Varying a minibinder against a Croceitalea response regulator

The starting design is a 79-residue minibinder that rests its first two helices against a largely helical surface of its target, a response regulator from Croceitalea (possibly just one domain of it).

Target sequence: MIPNTILLVDDDDTTNILNKFFAESLDDTIDVVTAVNGQEALDFLEENDIEAIGPCFVVLDVLMPVMDGWEFLAEFNNRFSDKYKEQVTISILTGLDSEKISKQAKDNPLVHDTVQKPLSDAKFRELITKHYKEENLSQ

Starting design: SVVENMKKSLLRVYKIAKQYGEDTELGKLLIRKALKAYKKKYKDNKFLNEKLDEIWENIDFVISLTIDEFEQYLEELFQ

Computed backbone of the complex, before any changes:
């Protein structure tokens, strides 16, 4: 099984470009969407039925302007049904020496994983395998 | 400035593209996808768009450069 949608949430445009390239390299059937803050990510999820976009894998940077990743998680928890949330897997991106962020992520039931920056083609494949047990990611 | 930020962004993309080594087609694909994204973001900036087009048109030359040579290429291109 693989996600239908990967939502990449990072305020750095170049990071989103690189991560989109890595994600699209996994499988050309995956719809890859970028957001530059938590509000854009929420808008995407609110505008789309989970049946149309799920399963959805979210790669979330928590340090963003406008709406940060923690604010996004709180809004997502409060505004979306359990049925919706069950179809969304969330990995938080961390920097080096981000012990506080890792502890906060571990305590948040919506967060499935933390991953240390920078991402790569190999790290993306590992994340998908871990969460979706994809046997057919051949590239 | 927008130009200095663009040069830094292009250099960062280029460094990743070069990590694909012998697979220069994959490196070129990454660079072209980045160029498309930056042209869309800066669609109203004629100077940037012309320079991004120049990189696109010269992609075979560009991918042959070392990282240091590409950094110098960017300095000359964006003068």
């Amino acid at each position: 099984m693989i996600p239908n949608t990967i939502l990449l949430v990072d305020d750095d445009d170049t990071t989103n470009i690189l991560n989109k390239f890595f994600a699209e390299s996994l499988d050309d059937t995956i719809d890859v969407v970028t957001a530059v803050n938590g509000q854009e990510a929420l808008d995407f999820l609110e505008e789309n039925d989970i049946e149309a976009i799920g399963p959805c894998f979210v790669v979330l940077d928590v340090l963003m302007p406008v709406m940060d990743g923690w604010e996004f998680l709180a809004e997502f928890n409060n505004r979306f049904s359990d049925k919706y949330k069950e179809q969304v897997t969330i990995s938080i991106l961390t920097g080096l020496d981000s012990e506080k962020i890792s502890k906060q992520a571990k305590d948040n039931p919506l967060v499935h994983d933390t991953v240390q920056k920078p991402l790569s083609d190999a790290k993306f494949r590992e994340l998908i395998t871990k969460h979706y047990k994809e046997e057919n990611l051949s590239q | 400035s927008v130009v200095e930020n663009m040069k830094k962004s292009l250099l960062r993309v280029y460094k990743i593209a070069k990590q694909y080594g012998e697979d220069t087609e994959l490196g070129k694909l990454l660079i072209r996808k980045a160029l498309k994204a930056y042209k869309k973001k800066y669609k109203d900036n004629k100077f940037l768009n012309e320079k991004l087009d120049e990189i696109w048109e010269n992609i075979d030359f560009v991918i042959s450069l070392t990282i240091d040579e590409f950094e110098q290429y960017l300095e000359e291109l964006f003068q």

Binder residues I16 and Y20 on helix 1, with L26, L29, L30, K33, A37 and Y38 on helix 2, cover a hydrophobic patch formed by the target's I17, L18, F21 and F22. At one edge, binder S9, R12, Y38 and K41 meet the target's polar stretch from D12 to T15. The structures and binding effects described here, however plausible, are computed rather than measured.

1. Q: What does L30A/K41G do to the starting design?

A: It is predicted to weaken binding greatly. On helix 2, L30 lay against target L18 and F21, and K41 formed a salt bridge with target D13; now the binder cannot be placed reliably. Lost hydrophobic bulk, lost charge and glycine's tendency to loosen helices could all contribute.

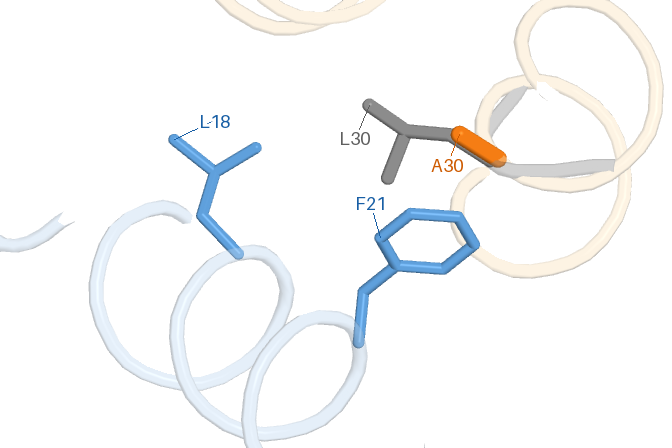
L30A overlaid on the earlier pose near target L18 and F21, with the old side chain gray, the new one orange and target residues blue. Dashes in these pictures mark polar contacts in a single prediction; a bond that most other predictions lack is treated as absent in the text.

2. Q: How does R12P/I16R, on helix 1, compare with the start?

A: It ranks far lower, with no dependable binding mode. R12 paired with target D12, touched T14 and hydrogen-bonded to T15, while binder I16 met target L18 and F22. Proline probably distorts the helix, and arginine at 16 would bring charge onto an oily surface.

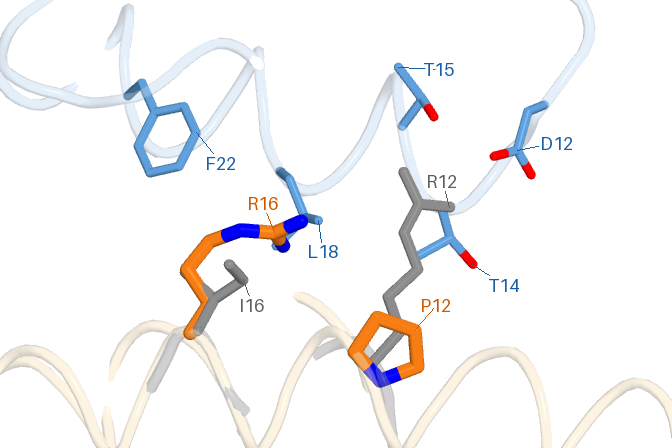
R12P/I16R overlaid on the earlier pose, with target D12, T14, T15, L18 and F22.

3. Q: What about L30E/K41W?

A: The modelled interface deteriorates severely, leaving the arrangement uncertain. Glutamate would put a charge where leucine covered target L18 and F21, and tryptophan cannot reproduce lysine's salt bridge to target D13. Either might be responsible.

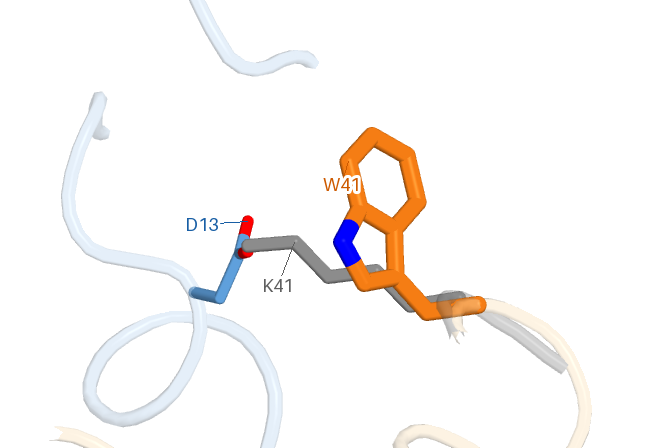
K41W overlaid on the earlier pose beside target D13.

4. Q: How does the single substitution S9Y fare?

A: This design is predicted to bind far worse. The small serine on helix 1 hydrogen-bonded to target T14, whereas with tyrosine no convincing complex emerges. The ring may be too large for this polar edge.

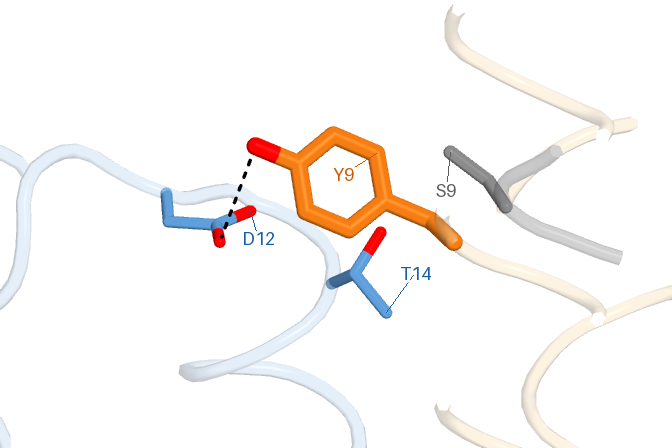
S9Y with target D12 and T14.

5. Q: What follows from V13S/I16L?

A: It ranks far below the start, and its placement is unresolved. Binder V13 only grazed target T14 and L18, while I16 sat against target L18 and F22. Serine may undermine the packing of helix 1, or leucine's different branching may fit poorly; the pair cannot separate these possibilities.

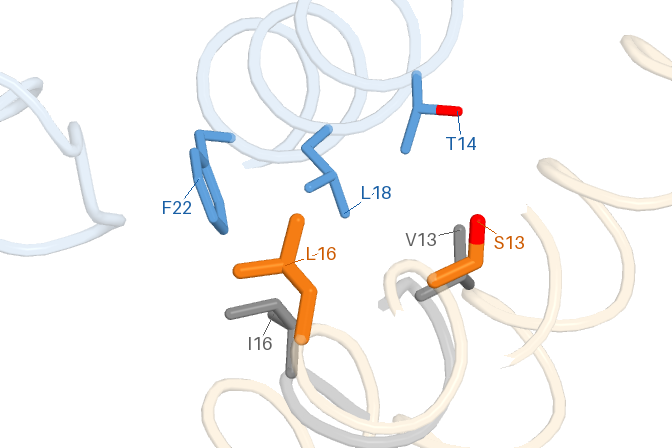
V13S/I16L overlaid on the earlier pose, with target T14, L18 and F22.

6. Q: Where does L29R/Y38L, on helix 2, rank?

A: Far lower, with no trustworthy pose. L29 touched target F21, and Y38 both leaned on target I17 and hydrogen-bonded to T14. Arginine adds charge beside the hydrophobic patch, and leucine lacks tyrosine's reach and hydroxyl, so both are plausible causes.

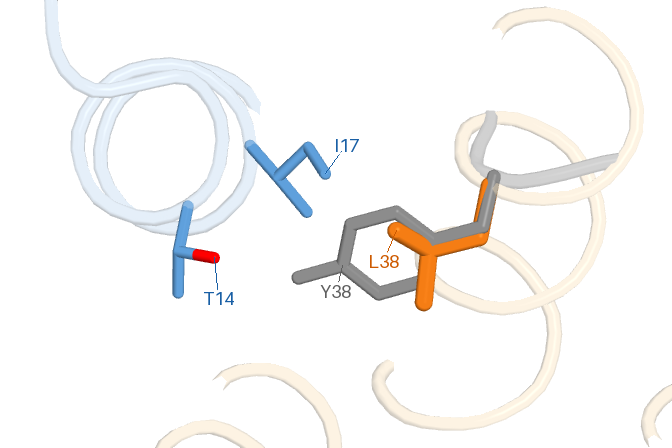
Y38L overlaid on the earlier pose, with target T14 and I17.

7. Q: What does A37I do?

A: It is predicted to boost binding. Position 37 on helix 2 contacts target I17 before and after, and the larger, branched side chain probably covers that hydrophobic neighbour more fully than a methyl group can. A37I is carried forward in the best design so far.

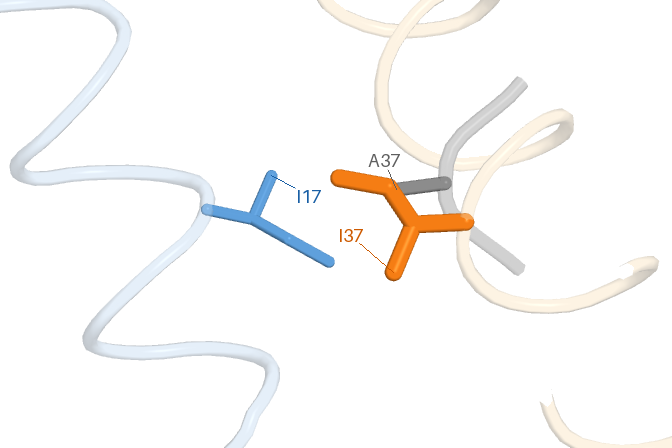
A37I beside target I17.

8. Q: With A37I in place, what is the effect of K33A?

A: Predicted binding diminishes sharply, and the binder has no clear placement. K33 on helix 2 lay along target F21 and formed a salt bridge with target E24. Lysine seems suited to this boundary because it offers both a hydrocarbon stem and a charged tip, and alanine removes them together.

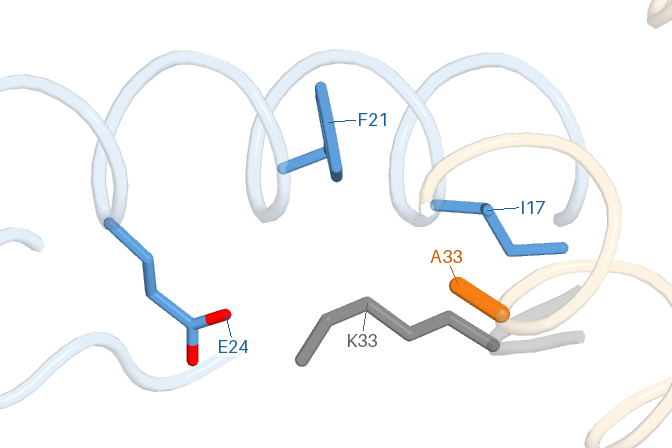
K33A with target I17, F21 and E24.

9. Q: How does R12Y/L29Y compare with the best design so far?

A: It is predicted to bind much worse, and its contacts cannot be assigned with confidence. Tyrosine at 12 cannot replace arginine's charge pairing with target D12. At 29, where leucine met target F21, a rigid ring may crowd the interface.

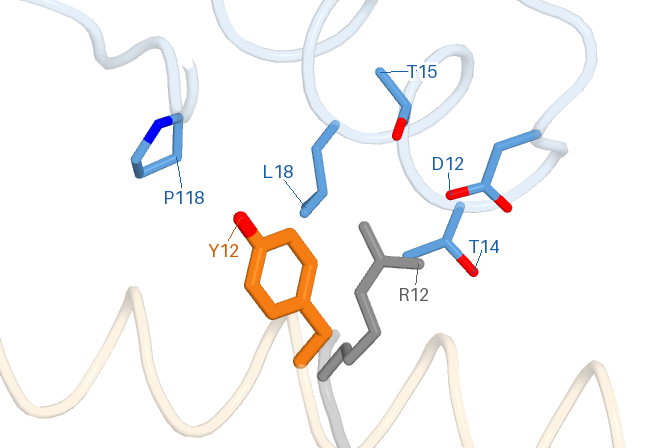
R12Y with target D12, T14, T15, L18 and P118.

10. Q: And T66D?

A: The ranking is essentially unchanged. Position 66 lies in a binder loop, where neither threonine nor aspartate makes lasting contact with the target, which probably explains the indifference. The substitution is not kept.

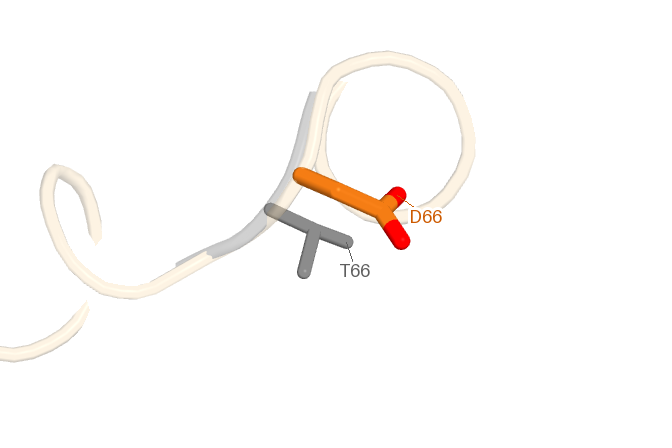
T66D, with no target residue near enough to draw.

11. Q: What happens with Y38F?

A: It is predicted to weaken binding. The ring on helix 2 still rests against target I17, but the hydrogen bond to target T14 disappears. Since only a hydroxyl has been removed, this is fairly direct evidence that the bond contributes in the model. Y38 stays.

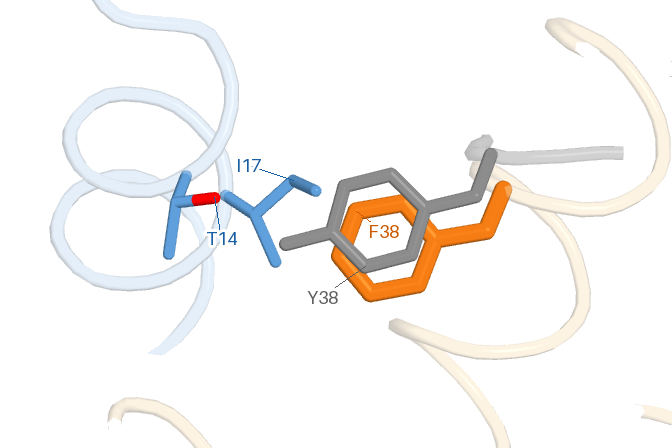
Y38F with target T14 and I17.

12. Q: How does the combination L30P/Y38F fare?

A: The modelled interface deteriorates drastically, and no reliable pose remains. Besides removing the hydroxyl that bonded to target T14, it replaces the leucine covering target L18 and F21. Y38F alone is less damaging and keeps its pose, so proline likely adds the further harm by disrupting helix 2 and its packing.

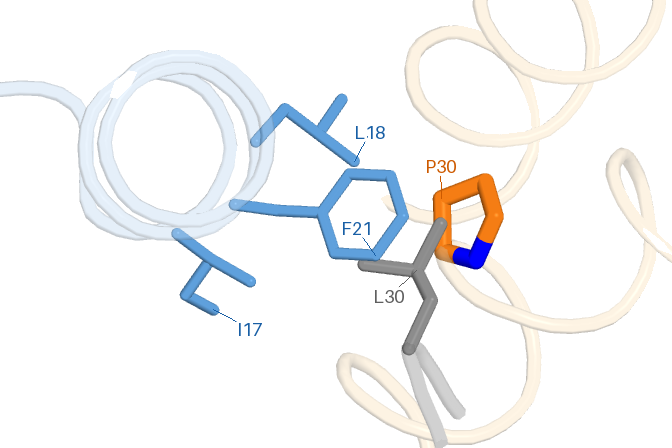
L30P with target I17, L18 and F21.

13. Q: What does S9N/I16V do on helix 1?

A: The modelled interface improves. N9 nestles against target T14, where serine made a hydrogen bond, and V16 retains isoleucine's contacts with target L18 and F22. Asparagine is still compact and polar, and valine preserves branching next to the backbone, which may explain why they fit. The contacts do not reveal which brings the gain. Both join A37I in the best design so far.

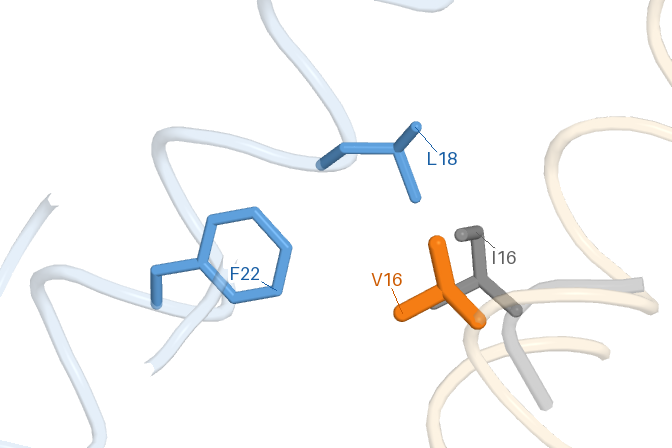
I16V with target L18 and F22.

14. Q: On that background, where does R12L/L30V rank?

A: Much lower, with its binding geometry in doubt. Leucine at 12 can supply neither arginine's salt bridge to target D12 nor its hydrogen bond to T15. Valine at 30 remains hydrophobic, but may fall short of target L18 and F21, which leucine reached.

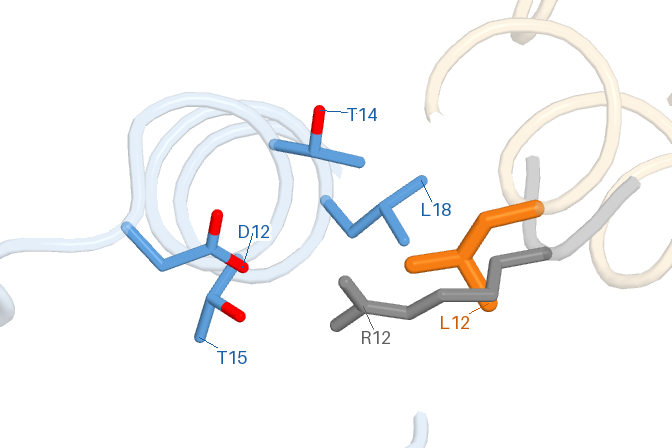
R12L with target D12, T14, T15 and L18.

15. Q: What is the effect of V16N alone?

A: It is predicted to diminish binding greatly, and no well-defined complex results. Valine sat against target L18 and F22. Asparagine is not much larger, so polarity is the likelier problem: its amide would give up water without finding hydrogen-bond partners on those side chains.

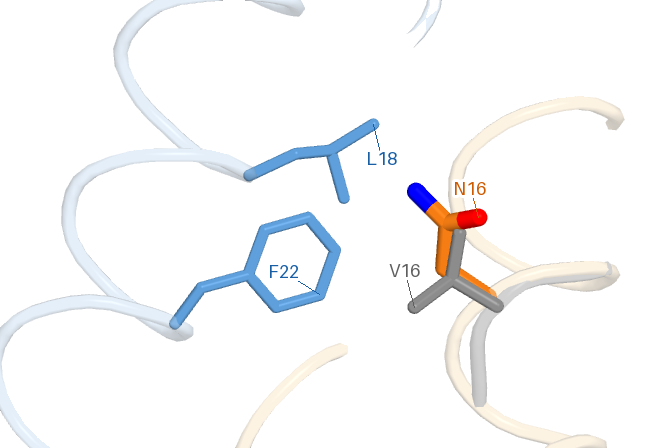
V16N overlaid on the earlier pose, with target L18 and F22.

16. Q: What comes of L26R/Q72E?

A: This design is predicted to bind better. On helix 2, R26 keeps leucine's contact with target F21 and adds a salt bridge to target D121. Binder Y20 now also touches D121, and binder K33 regains the bridge to target E24 seen in earlier designs. Position 72 on helix 4 has no persistent target contact either way, so L26R is the likelier contributor, though it is not tested alone. Both substitutions are carried forward.

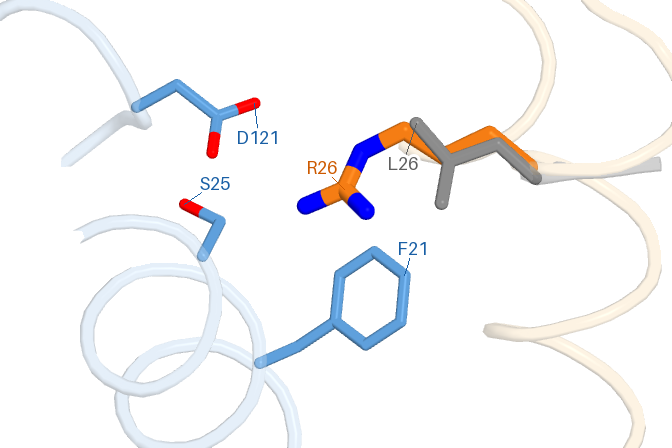
L26R with target F21, S25 and D121.

17. Q: How does R26Q/L30M compare with the best design so far?

A: It ranks far lower. Q26 loses the salt bridge to target D121 and only brushes target F21, and binder Y20 loses its contact with D121. M30 still meets target L18 and F21, as leucine did. The visible losses centre on position 26, but methionine's flexibility could also carry a cost.

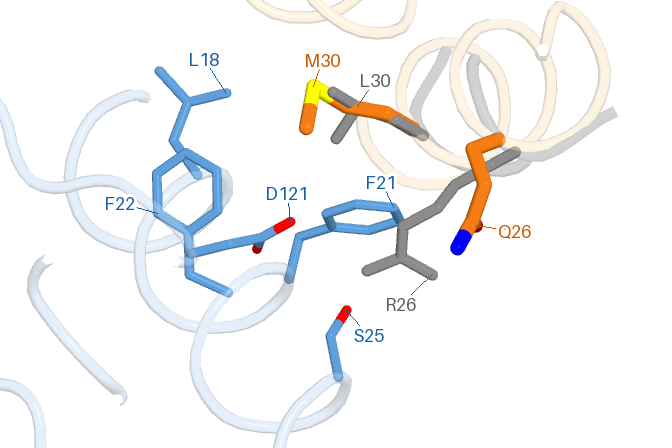
R26Q/L30M with target L18, F21, F22, S25 and D121.

The best overall is design 16, which carries S9N/I16V/L26R/A37I/Q72E. It ranks far higher than the start, and its interface is predicted with confidence.

Final design: SVVENMKKNLLRVYKVAKQYGEDTERGKLLIRKALKIYKKKYKDNKFLNEKLDEIWENIDFVISLTIDEFEEYLEELFQ

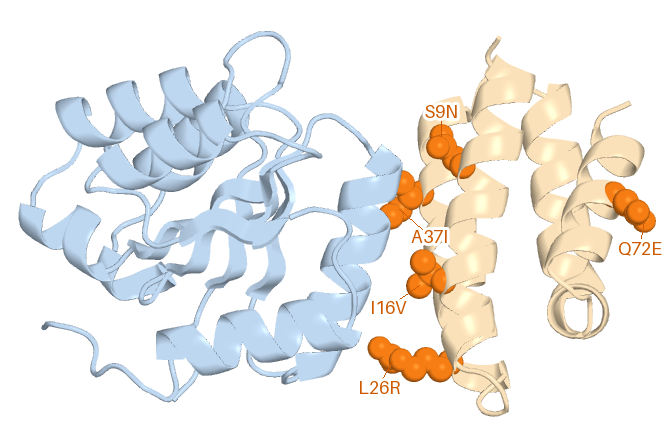
The whole final complex, with the target pale blue, the binder pale orange and side chains that differ from the start as orange spheres.

What, then, does this target want from a binder? The predictions favor a closely fitted hydrophobic centre: valine at binder position 16 against target L18 and F22, leucines at 29 and 30 around target F21, and isoleucine at 37, alongside A34, over target I17.

Around that centre, they favor positive side chains facing the target's acids: binder R12 with target D12, K41 with D13, K33 with E24, and R26 with D121. The long stems of R26 and K33 also cover target F21. Binder Y20 and Y38 combine ring packing with hydrogen bonds, to target D121 and T14 respectively, and compact N9 also hydrogen-bonds to T14 in the final model.

The single substitutions argue against a bulky ring at binder position 9, a polar side chain at 16, truncating K33 and removing the hydroxyl of Y38. With less certainty, the paired ones argue against prolines in the contact helices and against replacing R12, R26 or L30.